Interviewer: The target is PRTRC system protein C from Acidithiobacillus: MSIQVQQMERIFKFNGVRLPDPNPQLDIDGVRDLYASQYPELASASMRTETVKDRLLVTFEKVIGHKG

The starting antibody Fv is: VH: QVQLVQSGAEVKKPGASVKVSCKASGYNFTTHLVSWVRQAPGQGIEWMGWIYAKLELINYAQKVQGRVTMTTDRSTSTAYMDLRSLRSDDTAVYYCARLNFFLFKNESSEDYRSVWGQGTTVTVSS VL: DVVMTQSPLSLPVTLGQPASISCRSSQSLLYYHRSNLLNWFQQRPGQSPRRLIYKASNRDSGVPDRFSGSGSGTDFTLKISRVEAEDVGFYYCMQHRQGRATFGGGTKVEIK

The predicted pose of the binder on its target:
């Protein structure tokens, strides 16, 4: 195989706090929903994703709009 | 072999408590939900809540909120459901289950099929 | 909470004939842009429930292909293309939006 099967490590963040990956088989929407049991504001949070070389950074952002 | 094995039947008086155990084997139960449901005689299925052991996250059904406590012991791969202030309408078969509520990347594998305990009959009578 | 309504409550069927069970939710179950958060369960007499269908239309591991699920949003159907004797029992739909579950009232499938 000219390239190895790549499994990208995932880093989750909310309000500047790193959240452990609960299960690498969970979809990132699933991760947000699981953590929403502890952080209810995540139920409606947006996600921003960013690929950094060998890692996926997923930032959950509380939706705070001037119109809500 | 993936399985969930529950504790035996209980007979209780109103006002007492019951604690049902659910021992998991054949998989890493800390990375899956353990869900609890109950089924009164001749009735449908009622969800009671779930617990996610790795992160100690819990969600209770509103009907039993305040009377139920769900815990795990990771060293024995065992989940517990403790229901307090029992009433006659708590008479039911109680089930634990590995049952996914959240999106997985791929749910077609054996790791995501539902797995159910055999049920624990709790009878509440005066 | 989301209310789940199943019909019929009782479904007598002839062996080898199709069966159809309906489930309706009070709110849309189409969630996160692509997945209906609806399961179908079977409970044979004297047994624990088992999941047949997840995400409205996907069969769980080991479920015969005579079972199929369809529907989206608020209206869902479980079909058994040819009923076998082992299919006798109760069938339940369940929604799980926002990590909370509500079951339908159940449908008893029996051979007439």
């Amino acid at each position: 195989m000219s390239i190895q099967v790549q499994q990208m490590e995932r880093i989750f963040k909310f309000n500047g706090v790193r959240l452990p990956d609960p299960n690498p088989q969970l979809d990132i929407d699933g991760v947000r929903d699981l953590y929403a049991s502890q952080y209810p504001e995540l139920a409606s949070a947006s996600m921003r994703t960013e690929t950094v070389k060998d890692r996926l950074l997923v930032t959950f952002e509380k939706v705070i709009g001037h119109k809500g | 072999q993936v399985q969930l094995v529950q504790s035996g039947a209980e007979v209780k008086k109103p006002g007492a408590s019951v604690k049902v155990s659910c021992k998991a084997s054949g998989y890493n139960f800390t990375t899956h939900l353990v869900s609890w449901v109950r089924q009164a005689p001749g009735q449908g299925i009622e969800w009671m809540g779930w617990i996610y052991a790795k992160l100690e996250l819990i969600n209770y059904a509103q009907k039993v909120q305040g009377r139920v406590t769900m815990t795990t012991d990771r060293s024995t791969s065992t989940a517990y459901m403790d229901l307090r202030s029992l009433r006659s309408d708590d008479t039911a078969v109680y089930y634990c289950a590995r049952l996914n509520f959240f999106l997985f990347k791929n749910e077609s594998s054996e790791d995501y099929r539902s797995v159910w305990g055999q049920g624990t009959t709790v009878t509440v009578s005066s | 909470d989301v209310v789940m309504t199943q019909s019929p409550l009782s479904l007598p069927v002839t062996l080898g004939q199709p069966a159809s069970i309906s489930c309706r939710s009070s709110q849309s179950l189409l969630y996160y842009h692509r997945s209906n958060l609806l399961n179908w369960f079977q409970q044979r007499p004297g047994q624990s429930p088992r999941r047949l269908i997840y995400k409205a239309s996907n069969r769980d591991s080991g479920v015969p292909d005579r079972f199929s699920g369809s529907g989206s949003g608020t209206d869902f159907t479980l079909k058994i293309s040819r009923v076998e004797a082992e299919d006798v029992g109760f069938y339940y739909c369940m929604q799980h939006r926002q990590g909370r579950a509500t079951f339908g009232g159940g449908t008893k499938v029996e051979i007439k």

Designer: All structures and shifts in binding here are computed predictions, unconfirmed by measurement.

Interviewer: Numbering each chain sequentially, with H: for heavy, L: for light and no prefix for the target, what does H:Thr31Leu do?

Designer: Predicted binding stays about the same, so the start remains the working design. This CDR-H1 residue hydrogen-bonds to Asn23 through its backbone, which leucine preserves. Leucine also leans against Asn23, to no evident benefit.

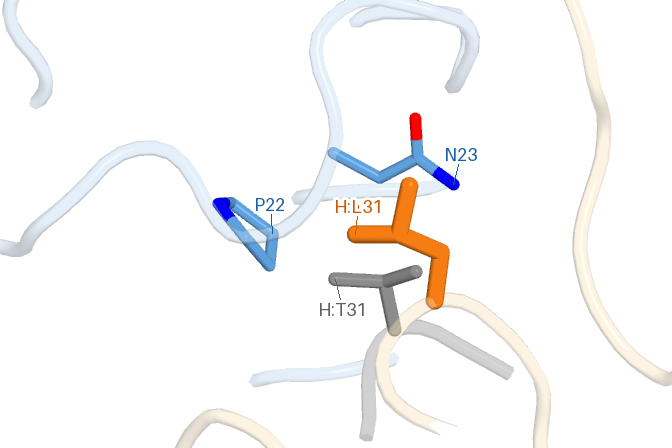
H:Thr31Leu beside target Pro22 and Asn23, with the old side chain gray, the new one orange and target residues blue. Each close-up shows one of several predicted models, with close polar atoms joined by dashes; only those that persist from model to model count as bonds in the text.

Interviewer: What about H:Phe102Met + L:Tyr32Gln?

Designer: That pair is predicted to diminish binding. In CDR-H3, methionine keeps the phenylalanine's contacts with Asp33 and Leu34 but leaves Gly30. In CDR-L1, glutamine only brushes Asp29 and Arg32, whereas tyrosine hydrogen-bonds to Arg32, Asp33 and the Ala43 backbone. Either mutation could be responsible.

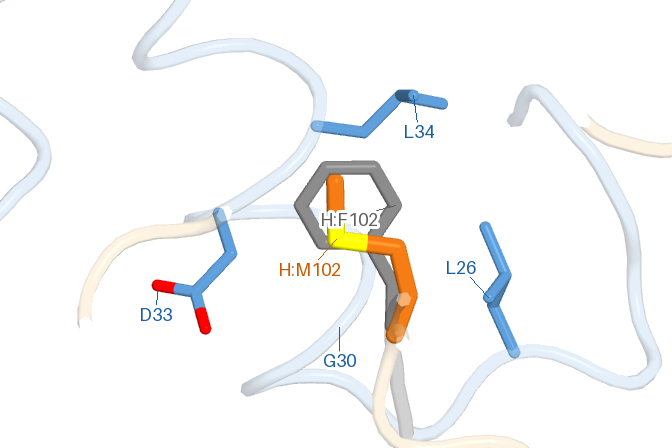
H:Phe102Met with target Leu26, Gly30, Asp33 and Leu34.

Interviewer: And H:Ile58Pro + H:Tyr112Thr?

Designer: This mutant is far less likely to bind, by the model, and has no reliable placement on the target. The original residues, in CDR-H2 and CDR-H3, only graze Ser37 and Gln25 respectively, so lost contacts explain little. Proline's constrained backbone or the missing aromatic ring may disturb a loop.

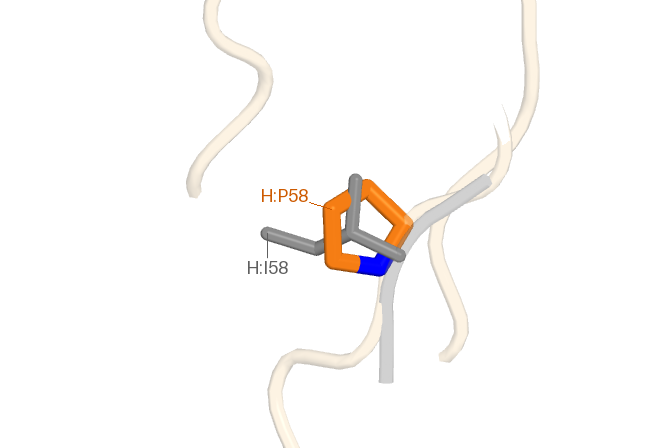
H:Ile58Pro laid onto the earlier design's pose, with no target residue close enough to draw.

Interviewer: How does H:Leu103Tyr fare?

Designer: It is expected to diminish binding. Both residues make the same backbone-to-backbone hydrogen bond from CDR-H3 to Asp27, so the contacts don't explain the decline.

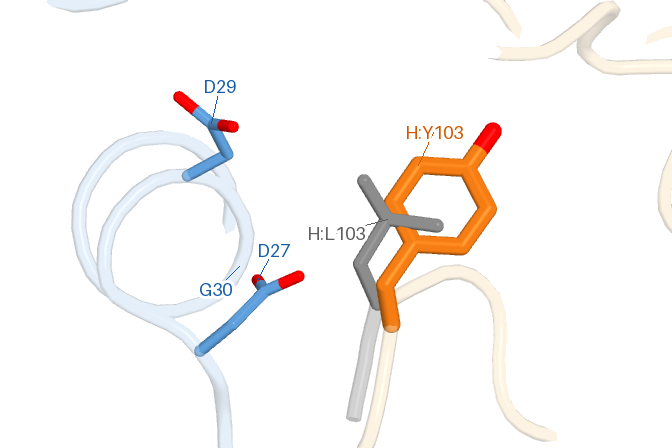
H:Leu103Tyr with target Asp27, Asp29 and Gly30.

Interviewer: What happens with H:Phe102Tyr + L:Arg34Ile?

Designer: Predicted binding falls sharply, and no dependable complex emerges. L:Arg34 in CDR-L1 forms salt bridges with Asp27 and Asp29, which isoleucine cannot make. Tyrosine adds a hydroxyl where H:Phe102 lies against the target's helix. Both changes could plausibly hurt.

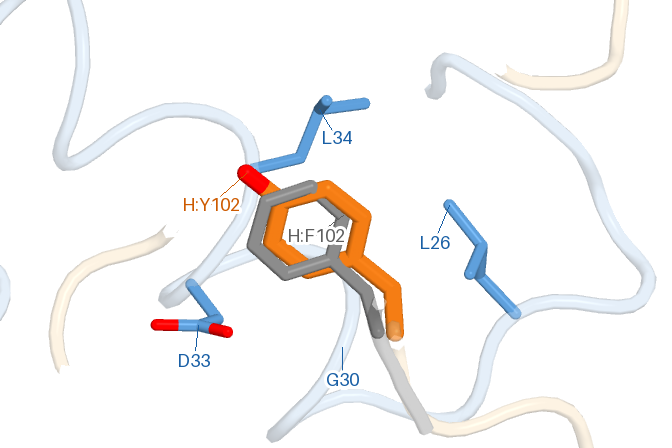
H:Phe102Tyr with target Leu26, Gly30, Asp33 and Leu34.

Interviewer: And H:Leu103Lys?

Designer: By the model, it is less likely to bind. The backbone bond to Asp27 disappears, and lysine merely skims Leu26. Nearby H:Lys105 also loses its hydrogen bond to the Pro24 backbone, suggesting that a side chain can affect how the loop's backbone sits.

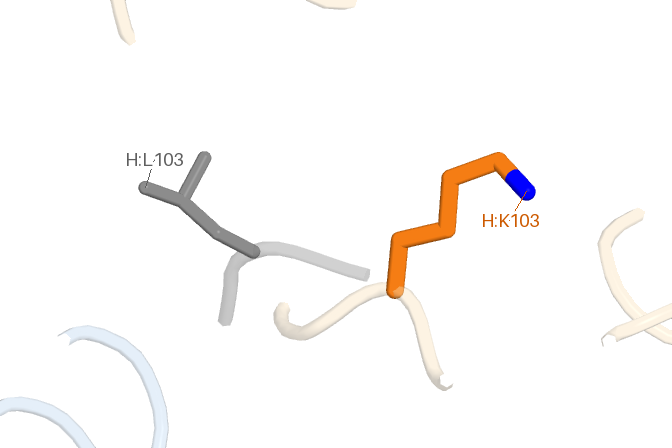
H:Leu103Lys with the old binder laid onto the new pose and no target residue near enough to draw.

Interviewer: What does H:Trp50Ile do?

Designer: It is predicted to diminish binding greatly. This CDR-H2 tryptophan rests on Leu34 and Ser37, and with isoleucine the antibody cannot be placed with confidence. The broad ring may fill space or support neighbouring loops in a way a smaller side chain cannot.

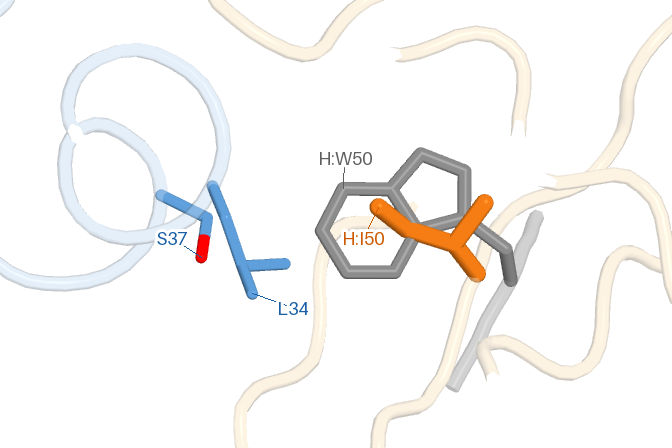
H:Trp50Ile with target Leu34 and Ser37.

Interviewer: What about L:Tyr32Asn?

Designer: It is predicted to boost binding and joins the working design. Asparagine gives up tyrosine's hydrogen bonds to Arg32, Asp33 and Ala43 and only grazes Asp29 and Arg32, while H:Thr31 gains packing against Asn23. That hardly explains the gain. Glutamine loses the same contacts in the earlier pair, so that pair's decline may stem from H:Phe102Met.

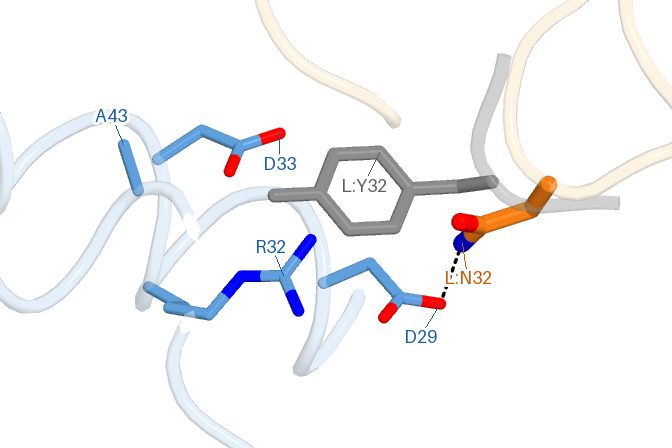
L:Tyr32Asn with target Asp29, Arg32, Asp33 and Ala43.

Interviewer: How does H:Thr31Val + H:Tyr52Arg compare with that design?

Designer: It is much less likely to bind, by the model, with no trustworthy pose. In the working design, H:Thr31 meets Asn23, while H:Tyr52 in CDR-H2 touches Pro22 and Leu34 and hydrogen-bonds to the Pro22 backbone. Arginine's charge may suit that nonpolar patch poorly, though this pair doesn't isolate it.

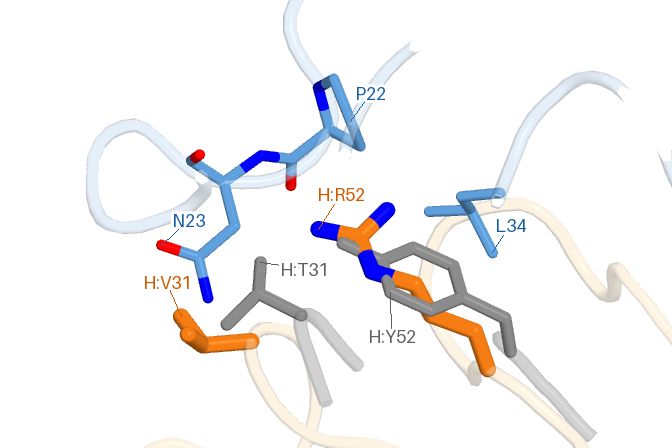
H:Thr31Val + H:Tyr52Arg laid onto the earlier design's pose, with target Pro22, Asn23 and Leu34.

Interviewer: And H:Trp50Asn?

Designer: Modelled binding drops steeply. Asparagine makes no lasting contact in place of the ring's packing on Leu34 and Ser37. H:Phe102 also leaves Gly30, and the light chain's contacts rearrange. With both a nonpolar and a polar replacement faring badly, tryptophan's bulk probably matters.

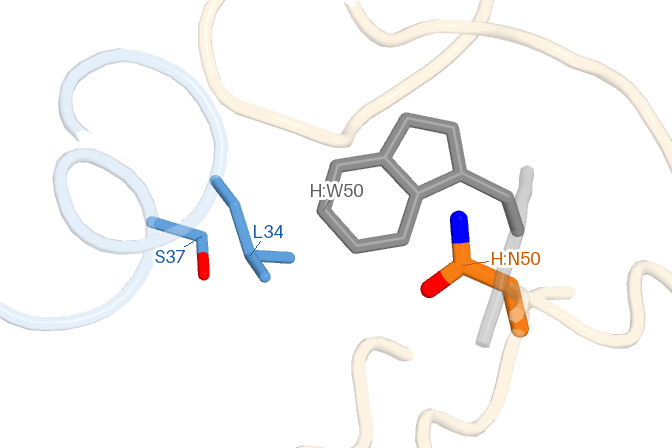
H:Trp50Asn with target Leu34 and Ser37.

Interviewer: What comes of H:Leu103Gly + L:Tyr31Phe?

Designer: The prediction is a large loss of binding. Glycine keeps the backbone bond to Asp27 but may loosen CDR-H3. In CDR-L1, phenylalanine lies against Asp29 and Arg32 yet lacks the hydroxyl for tyrosine's hydrogen bonds to Arg32 and Asp33. The two effects can't be separated.

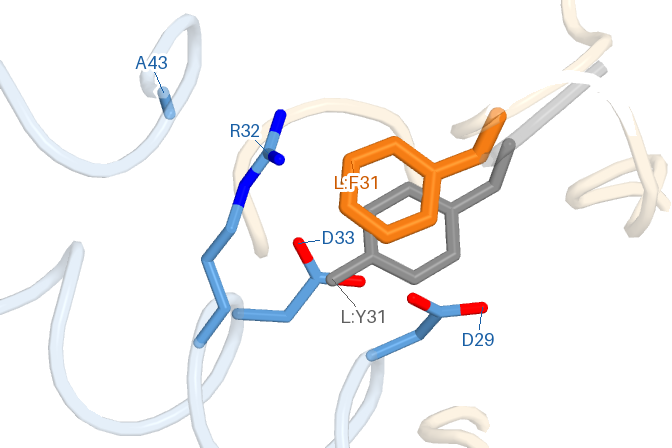
L:Tyr31Phe with target Asp29, Arg32, Asp33 and Ala43, the old binder laid onto the new pose.

Interviewer: And H:His32Asn + H:Tyr52Leu?

Designer: This mutant is more likely to bind, by the model, and becomes the working design. H:Asn32 in CDR-H1, like the histidine, scarcely reaches Asn23. H:Leu52 keeps nonpolar contact with Pro22 but gives up the hydrogen bond and Leu34. Elsewhere, the H:Ile58 backbone gains a hydrogen bond to Gln38, and H:Ser109 and H:Asp111 bond to Gln25, while H:Trp50 leaves Leu34 and Ser37. The antibody may settle differently, but neither mutation can take sole credit.

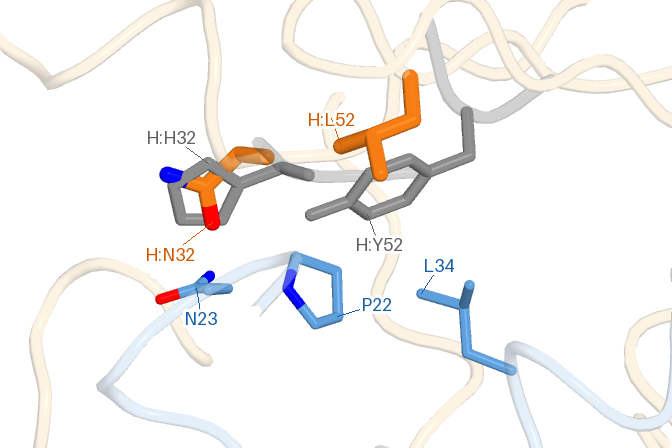
H:His32Asn + H:Tyr52Leu with target Pro22, Asn23 and Leu34.

Interviewer: What about H:Phe102Tyr + H:Ser109Gly?

Designer: Together they are predicted to diminish binding severely. Tyrosine gains hydrogen bonds to Asp33 and, backbone to backbone, Asp27, but loses Leu34. Glycine removes the CDR-H3 serine's bond to Gln25, and H:Asp111 lets go of Gln25 too. The new bonds apparently don't compensate.

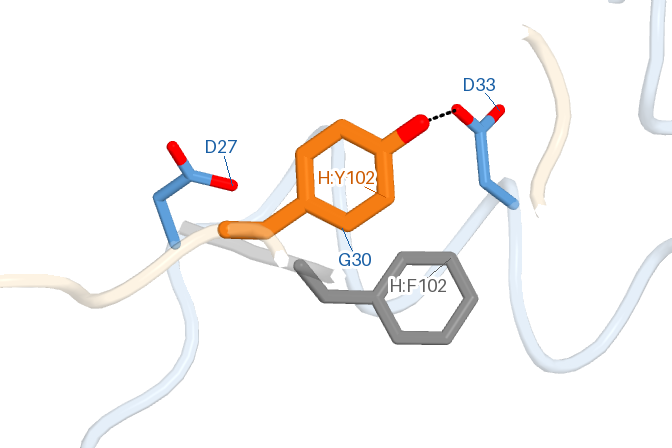
H:Phe102Tyr with target Asp27, Gly30 and Asp33, the old binder laid onto the new pose.

Interviewer: How does H:Asp111Thr fare?

Designer: The model makes it less likely to bind. Aspartate touches and hydrogen-bonds to Gln25, whereas threonine holds no stable contact, and the H:Ser109 bond goes as well. H:Tyr112 gains packing against Gln25, but this glutamine seems better served by polar partners.

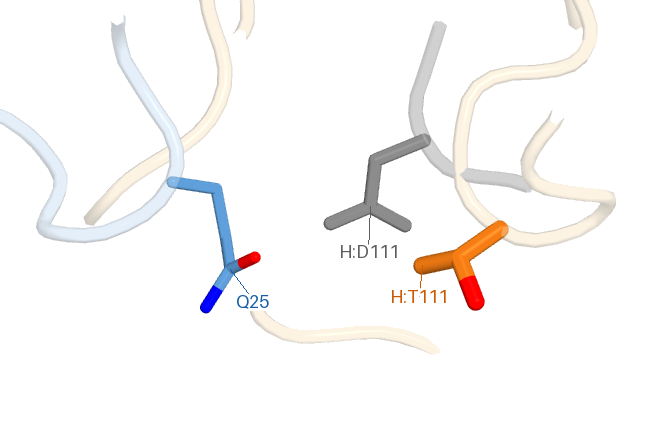
H:Asp111Thr with target Gln25.

Interviewer: And H:Phe102Ile?

Designer: Binding is predicted to be far weaker. Isoleucine reaches Leu26 and Gly30 but loses Asp33 and Leu34, and the H:Ile58 bond to Gln38 disappears. Gly30 has no side chain, so it probably leaves a shallow patch on the helix that a flat ring covers better than a branched chain.

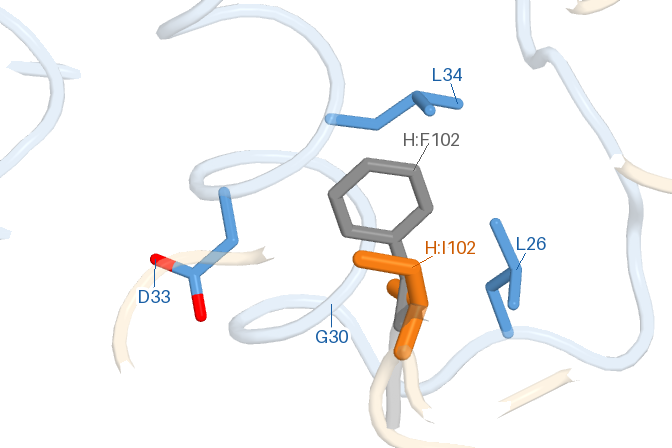
H:Phe102Ile with target Leu26, Gly30, Asp33 and Leu34.

Interviewer: What does H:Leu55Arg + L:Tyr31Asn do?

Designer: It lowers predicted binding. In CDR-H2, leucine lies across Pro20 and Pro22, while arginine keeps only Pro20. L:Asn31 loses tyrosine's packing on Asp33 and its hydrogen bonds to Arg32 and the Asp29 backbone, perhaps because it is too short. Either loss could matter.

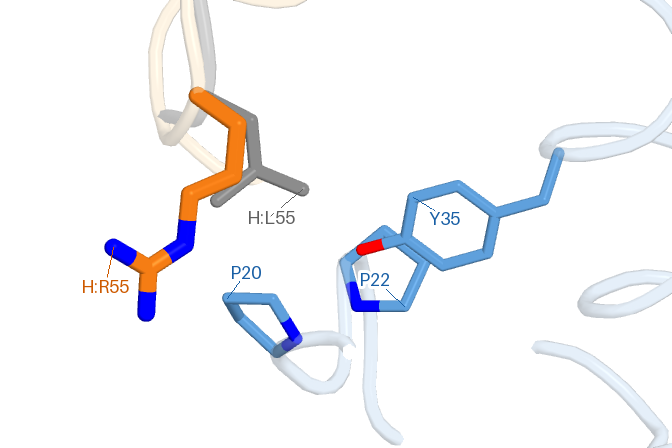
H:Leu55Arg with target Pro20, Pro22 and Tyr35.

Interviewer: What about H:Thr31Val alone?

Designer: It is about as likely to bind, by the model, so threonine stays. Valine has a similar shape and keeps both the backbone bond and the packing with Asn23. That points to H:Tyr52Arg as the trouble in the earlier pair, although the surrounding design differs.

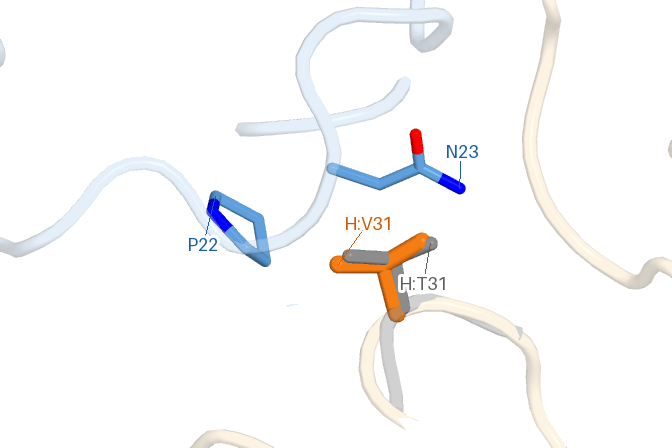
H:Thr31Val with target Pro22 and Asn23.

Interviewer: And H:Thr31Asn + H:Phe102Tyr?

Designer: This pair is expected to diminish binding. Asparagine keeps the Asn23 contacts, and tyrosine keeps Gly30, Asp33 and Leu34 while adding Leu26, so the contacts offer no clear reason. Burying the hydroxyl may be costly, since every mutant carrying H:Phe102Tyr declines, but it never appears alone.

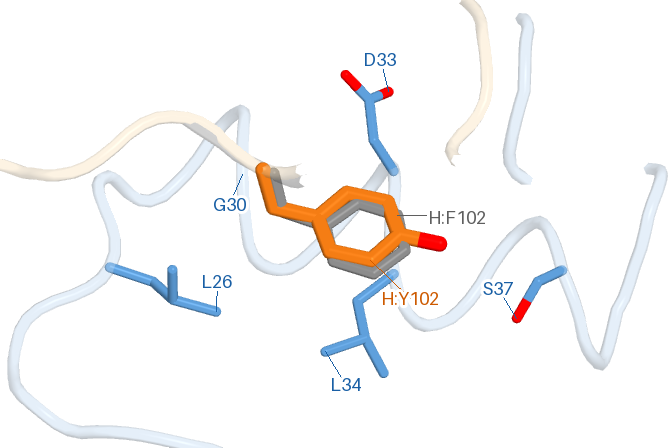
H:Phe102Tyr with target Leu26, Gly30, Asp33, Leu34 and Ser37.

Interviewer: Which design comes out best overall?

Designer: The one carrying L:Tyr32Asn + H:His32Asn + H:Tyr52Leu. By the model, it is far more likely to bind than the start, with a confidently predicted interface in which L:Asn32 now hydrogen-bonds to Asp29.

Its sequence is: VH: QVQLVQSGAEVKKPGASVKVSCKASGYNFTTNLVSWVRQAPGQGIEWMGWILAKLELINYAQKVQGRVTMTTDRSTSTAYMDLRSLRSDDTAVYYCARLNFFLFKNESSEDYRSVWGQGTTVTVSS VL: DVVMTQSPLSLPVTLGQPASISCRSSQSLLYNHRSNLLNWFQQRPGQSPRRLIYKASNRDSGVPDRFSGSGSGTDFTLKISRVEAEDVGFYYCMQHRQGRATFGGGTKVEIK

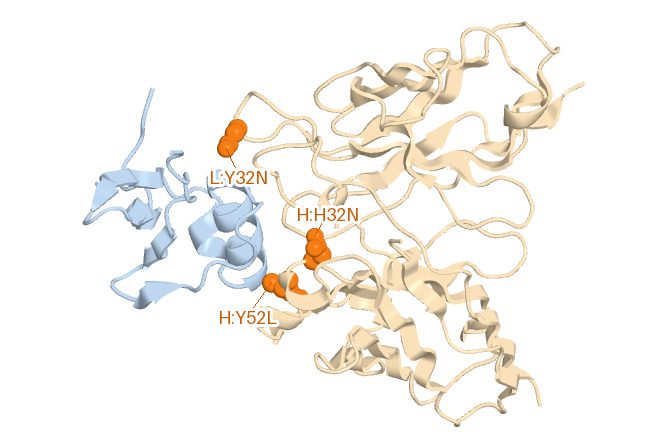
The whole final complex, with the target pale blue, the binder pale orange and side chains that differ from the start as orange spheres.

Interviewer: So what does this target want from a binder?

Designer: The predictions favor phenylalanine at H:102, against Gly30, Asp33 and Leu34 on the helix, and leucine at H:103, whose backbone bonds to Asp27. Around Gln25, they favor hydrogen-bonding partners, most clearly H:Asp111 and probably H:Ser109. H:Phe104 and H:Lys105 also hold that loop, though no mutant tests them.

Paired mutations suggest, less firmly, nonpolar leucines at H:52 and H:55 for the patch formed by Pro20 and Pro22, a hydrogen-bonding tyrosine at L:31, and arginine at L:34, although its starting salt bridges are absent from the final interface. At L:32, asparagine is favored over tyrosine, while H:31 bonds through its backbone and tolerates leucine or valine.

The predictions argue against replacing H:Phe102, putting tyrosine or lysine at H:103, removing Gln25's polar partners and, tentatively, placing arginine against the prolines. They also favor keeping the bulky H:Trp50, whose role may be partly structural, since it no longer rests on the target in the final design.